The target, an antibiotic biosynthesis monooxygenase from Bacillota (possibly one domain of it): MIVVAVKYMVNEGFRNEVLEMAKEAVSETRKEKGNIEYTVYPSLENEQEIFVFEVWESMEHLQAHIKSPHMVKFAEARKPFVVEGSYKLSLYKSEPMSL

The starting binder, a nanobody of 117 residues: DVQLVESGGGVVQPGGSLRLSCVASGYISSLAALGWYRQAPGKEREKVAHIFSLGFLYYADSAKGRFTISRDESKNTVYLQMNSLRPEDTAAYYCRAFRASSRKNYWGQGTLVTVSS

Structure prediction before any mutation:
Amino acid sequence: MIVVAVKYMVNEGFRNEVLEMAKEAVSETRKEKGNIEYTVYPSLENEQEIFVFEVWESMEHLQAHIKSPHMVKFAEARKPFVVEGSYKLSLYKSEPMSL
Amino acid sequence: DVQLVESGGGVVQPGGSLRLSCVASGYISSLAALGWYRQAPGKEREKVAHIFSLGFLYYADSAKGRFTISRDESKNTVYLQMNSLRPEDTAAYYCRAFRASSRKNYWGQGTLVTVSS
Repeated sequence: MIVVAVKYMVNEGFRNEVLEMAKEAVSETRKEKGNIEYTVYPSLENEQEIFVFEVWESMEHLQAHIKSPHMVKFAEARKPFVVEGSYKLSLYKSEPMSL
Repeated sequence: DVQLVESGGGVVQPGGSLRLSCVASGYISSLAALGWYRQAPGKEREKVAHIFSLGFLYYADSAKGRFTISRDESKNTVYLQMNSLRPEDTAAYYCRAFRASSRKNYWGQGTLVTVSS
């Protein structure tokens, strides 16, 4: 499994607009083969920050997702509002565990 | 370096309709957002609706189902069609443009909408 953590900052006053744009991308992403989880969260402590938590069955599924029409569209639409240099992507090769 | 001119405000009865226009001029290429804010007397300015690239729209909850934002690119004009107007919609309505490269906001002078019997 691949766990993905994405963080980025949005220009002040535009976070809700970017969250609205994200709804289509979330809906379409959850239909993709190999998607286990895709959820977008506003940060409680930073009004400009968005966090995305993703889980994918494989790297190949994640790579197909990055090239999907809905993600290409969303990435282009949000780009003017994303604070330059704020985008952080973390990938983790993972296995499910129990306590 | 962007000028925004609003028009179409006026006095209307409850349940009535108005169409606001905002004409953009000057350096208007690469605007990331174009839309409407409003400010009622004694209240903070609030978002109403915005147009973004690639067909994305934003509506505040107070506007959903009653207001429609649209754009005529040939006229560099954004419209706000306001239907089923209520006294609570009484405000000065401002056109806003945002340029992401400079993080600069541009505001029009405002147009007054009064909803009263």

The site on the target spans two helical stretches, N16 to E24 and K73 to F81, along with loop residues such as N11, G13, F14 and V82. It mixes the nonpolar side chains of F14, M21, A77, P80 and F81 with charged ones such as E17, E20 and K73. Residues are numbered sequentially along each chain, without an antibody numbering scheme.

All structures and effects described here come from computer predictions, and none has been measured. Each variant is compared with the parent sequence, meaning the best design up to that point.

The first variant changes F to T at position 56, in the binder's CDR2, where the ring rests against the target's M21, K73 and A77. The substitution is predicted to weaken binding greatly, and the model no longer places the binder with confidence. Threonine is probably too short and polar to bridge the two helices.

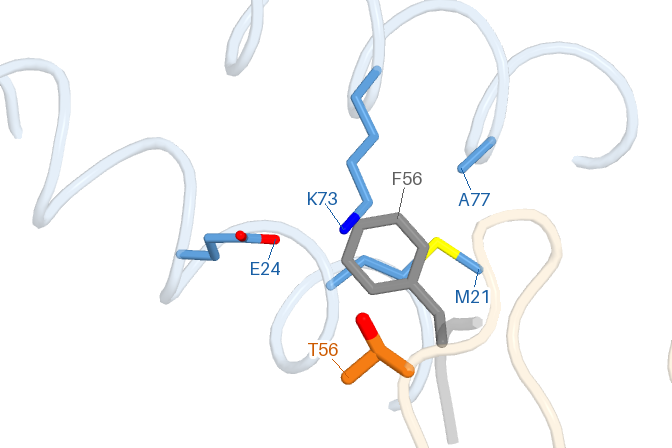
F to T at position 56, laid onto the parent's pose near M21, E24, K73 and A77, with the old side chain gray, the new one orange and target residues blue. Only one of the repeated predictions is pictured each time, with dashes for its possible hydrogen bonds; the text follows the consensus of the predictions, so the two can differ.

Also in CDR2, F to Q at position 52 replaces a ring that touches the target's F14, E17, M21 and F81. This variant is far less likely to bind, by the model, and has no reliable pose. A polar amide is presumably a poor match for such oily surroundings.

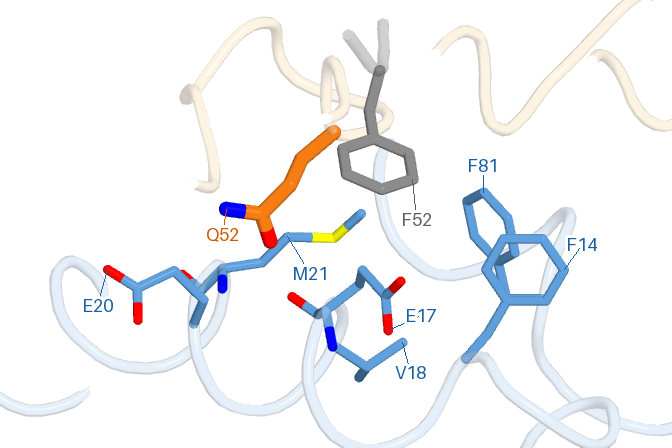
F to Q at position 52, laid onto the parent's pose near the target's F14, E17, M21 and F81.

In CDR1, A to L at position 32 enlarges a side chain that sits against the target's F81. The change is computed to be very unfavorable. No dependable complex emerges, but a likely explanation is that leucine needs more room than this spot offers.

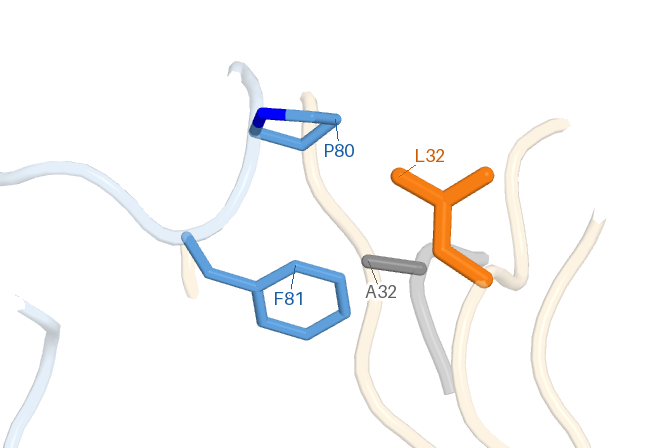
A to L at position 32, beside the target's P80 and F81.

S to V at position 53 alters a CDR2 residue that only grazes the target's A77. It is predicted to be damaging, and the binder's placement becomes uncertain. So light a contact explains little, though valine's branching or the loss of the hydroxyl may matter.

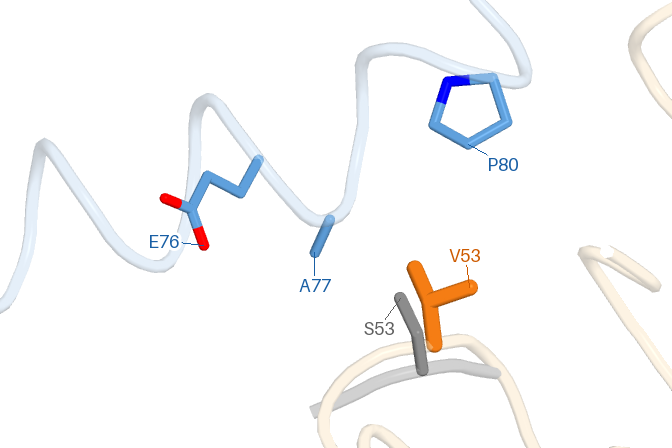
S to V at position 53, near the target's E76, A77 and P80.

A to G at position 32 removes the methyl group that meets the target's F81. Predicted binding falls sharply, with no trustworthy pose. Glycine gives up the contact and loosens the backbone, so alongside the leucine result this suggests a snug, alanine-sized space.

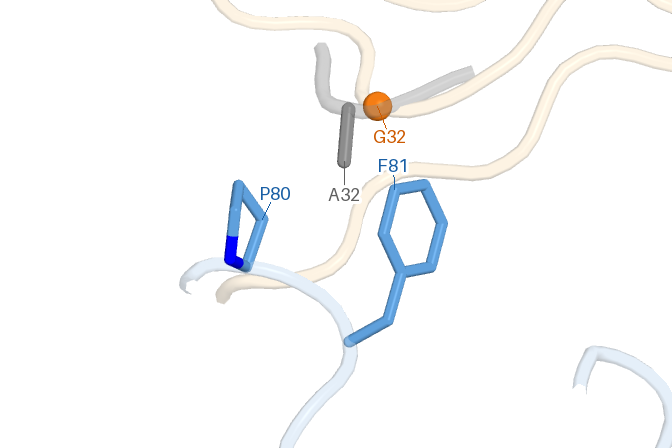
A to G at position 32, beside the target's P80 and F81.

F to L at position 56 offers the target's M21, K73 and A77 an aliphatic side chain in place of the ring. The model finds this variant much less likely to bind and cannot settle its position. Since leucine and threonine both fall short, the size and flat face of phenylalanine seem to matter beyond its hydrophobicity.

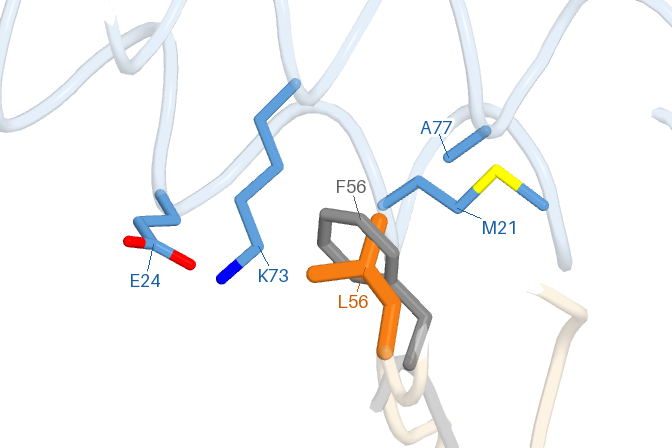
F to L at position 56, near the target's M21, E24, K73 and A77.

Y to P at position 58 swaps out a CDR2 tyrosine lying along the target's N16, E17 and E20. The substitution is computed to be unfavorable and leaves the pose in doubt. Proline cannot cover the same surface, and it may distort the binder's strand.

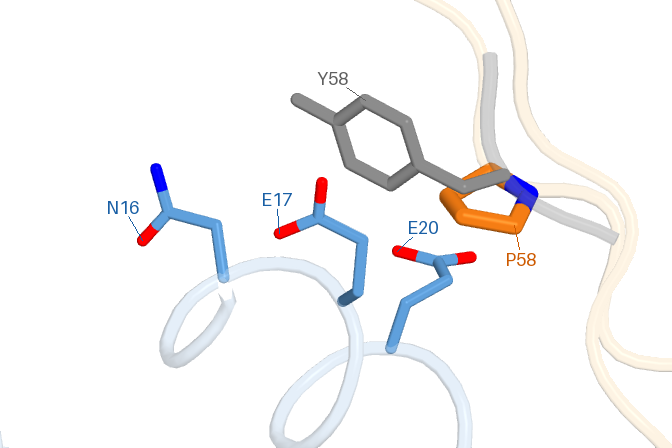
Y to P at position 58, laid onto the parent's pose near the target's N16, E17 and E20.

L to I at position 54 reshapes a CDR2 side chain that contacts the target's K73, E76 and A77. This is predicted to weaken binding, with no clear docking arrangement. The two residues are the same size, so isoleucine's branch near the backbone is the probable difficulty.

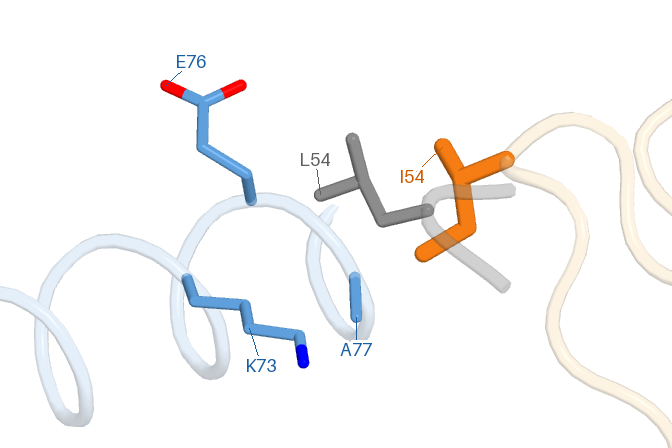
L to I at position 54, near the target's K73, E76 and A77.

In CDR3, R to L at position 96 replaces an arginine that leans on the target's F14. The change is predicted to be advantageous, and this variant becomes the parent sequence. L96 makes no consistent contact with the target. Elsewhere, the binder's H50 gains a hydrogen bond to the target's E17, while its A33 and F52 lose touch with F14. The benefit may be indirect, with removal of a bulky charge letting the interface resettle.

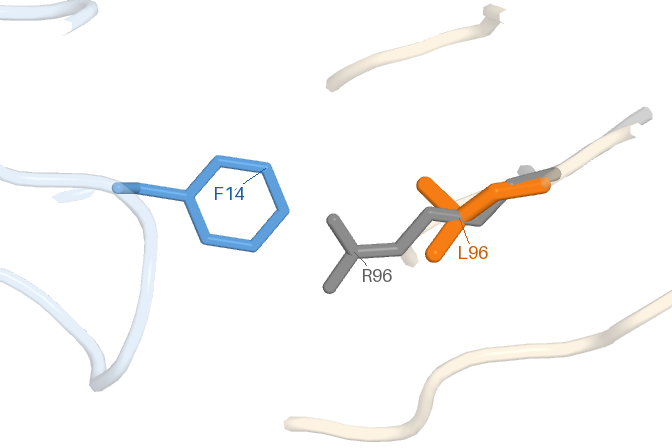
R to L at position 96, near the target's F14.

L to F at position 57 changes a CDR2 residue that just brushes the target's E20. The substitution is predicted to be tolerated, with no real gain, so the parent keeps leucine. The ring also only skims E20, suggesting that this side chain contributes little to the interface.

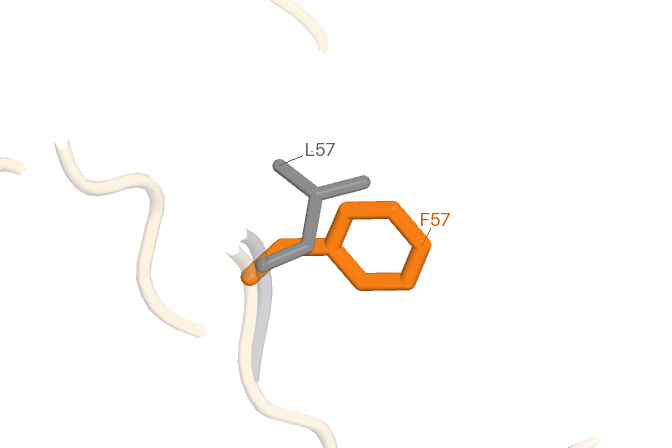
L to F at position 57, with no target residue close enough to be drawn.

L to D at position 54 puts an acid where leucine meets the target's K73, E76 and A77. It is computed to be highly unfavorable, and no convincing pose remains. Aspartate sacrifices nonpolar contact and may be repelled by E76. Together with the isoleucine result, this points to a need for both leucine's shape and its oily character.

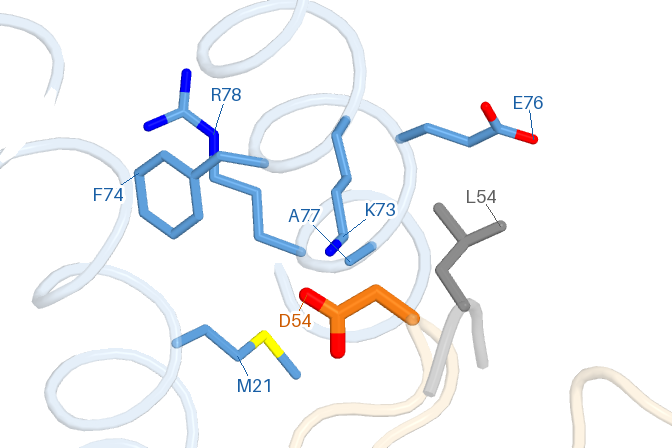
L to D at position 54, laid onto the parent's pose near the target's K73, E76 and A77.

F to W at position 98 enlarges a CDR3 ring that lies against the target's N11, F14 and F81. The variant is more likely to bind, by the model, and is carried forward. Tryptophan touches the same three residues, perhaps covering them more fully.

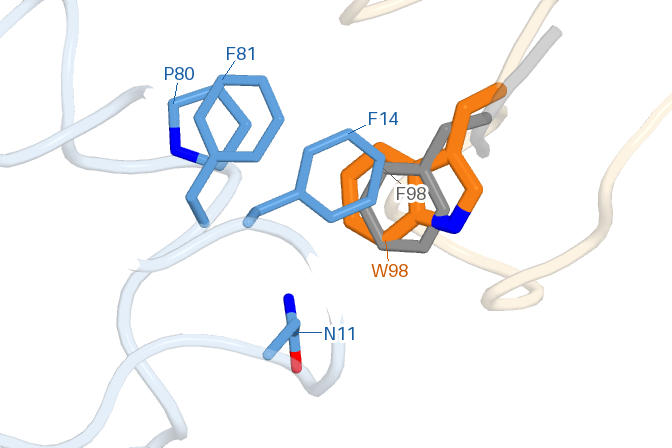
F to W at position 98, near the target's N11, F14, P80 and F81.

F to M at position 52 replaces a ring that now contacts the target's E17, M21 and F81. The substitution is predicted to strengthen binding and joins the parent sequence. Methionine keeps all three partners. It is flexible like glutamine but nonpolar like phenylalanine, which may let it mold to the patch without burying a polar group.

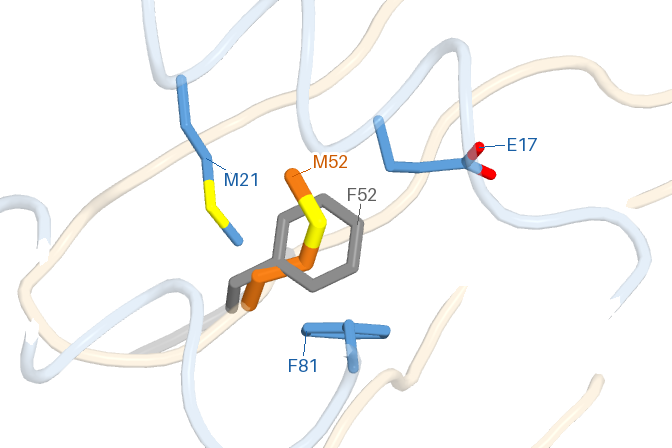
F to M at position 52, near the target's E17, M21 and F81.

The next variant combines H to K at position 50, in CDR2, with W to F at position 98. In the parent, H50 hydrogen bonds to the target's E17, and W98 touches N11, F14, P80 and F81. The pair is computed to be favorable, and both substitutions are kept. K50 forms a salt bridge with E17, hydrogen bonds to the backbone of G13 and lies against F14, while F98 retains every partner except P80. The binder's A33 and M52 also gain contact with F14, and its S53 with A77. Lysine's reach and charge plausibly suit this spot, but the gain cannot be assigned to either substitution alone.

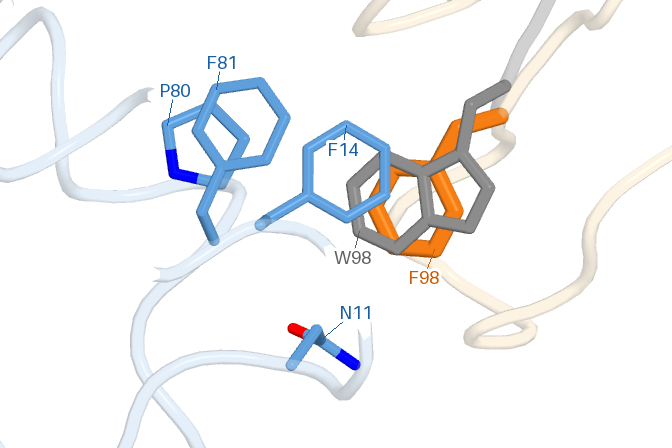
W to F at position 98, one of the two substitutions, near the target's N11, F14, P80 and F81.

R to E at position 103 reverses the charge of a CDR3 residue that hydrogen bonds to the target's N11 and the backbone of V82. Predicted binding is essentially unchanged, and arginine stays. Glutamate keeps the bond to N11 but loses the other, so neither the positive charge nor the V82 bond appears essential.

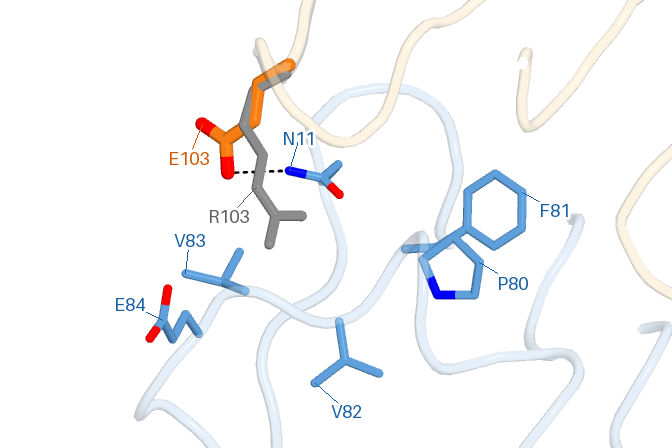
R to E at position 103, near the target's N11, V82 and E84.

K to H at position 50 comes together with R to G at position 103. The lysine engages the target's G13, F14 and E17, and the arginine bonds to N11 and V82. This combination is predicted to be damaging, so the parent stands. H50 keeps only a hydrogen bond to E17, G103 has no lasting contact, and the binder's A33 and M52 lose F14 while its S53 loses A77. That reversal of the earlier contact gains hints at a role for lysine, although either substitution could be responsible.

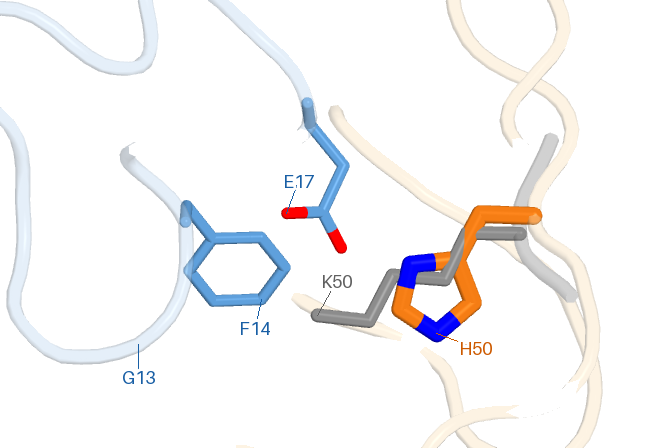
K to H at position 50, one of the two substitutions, near the target's G13, F14 and E17.

The best design overall carries H to K at position 50, F to M at position 52 and R to L at position 96. It has a confidently modelled interface and is predicted to be far more likely to bind than the starting nanobody.

Its sequence: DVQLVESGGGVVQPGGSLRLSCVASGYISSLAALGWYRQAPGKEREKVAKIMSLGFLYYADSAKGRFTISRDESKNTVYLQMNSLRPEDTAAYYCLAFRASSRKNYWGQGTLVTVSS

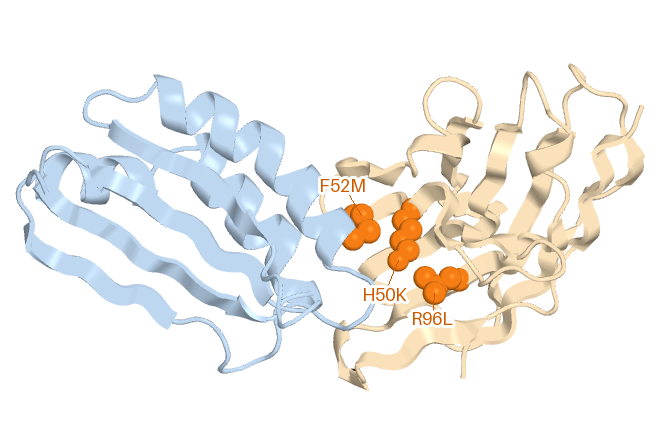
The final complex, with the target pale blue, the binder pale orange and side chains that differ from the start shown as orange spheres.

For this target, the predictions favor well-fitted nonpolar side chains over F14, M21, A77 and F81. On the binder, that means alanine at 32, methionine at 52, leucine at 54, phenylalanine at 56 and an aromatic ring at 98, with leucine preferred to arginine at 96. Around that core, the favored design has K47 and K50 pairing with the target's E17, Y58 lying along the same helix, and S53 hydrogen bonding to the backbone of A77. Positions 57 and 103 appear more forgiving. The predictions argue against growing or shrinking residue 32, placing glutamine at 52 or aspartate at 54, branching near the backbone at 53 or 54, removing the ring at 56, and putting proline at 58.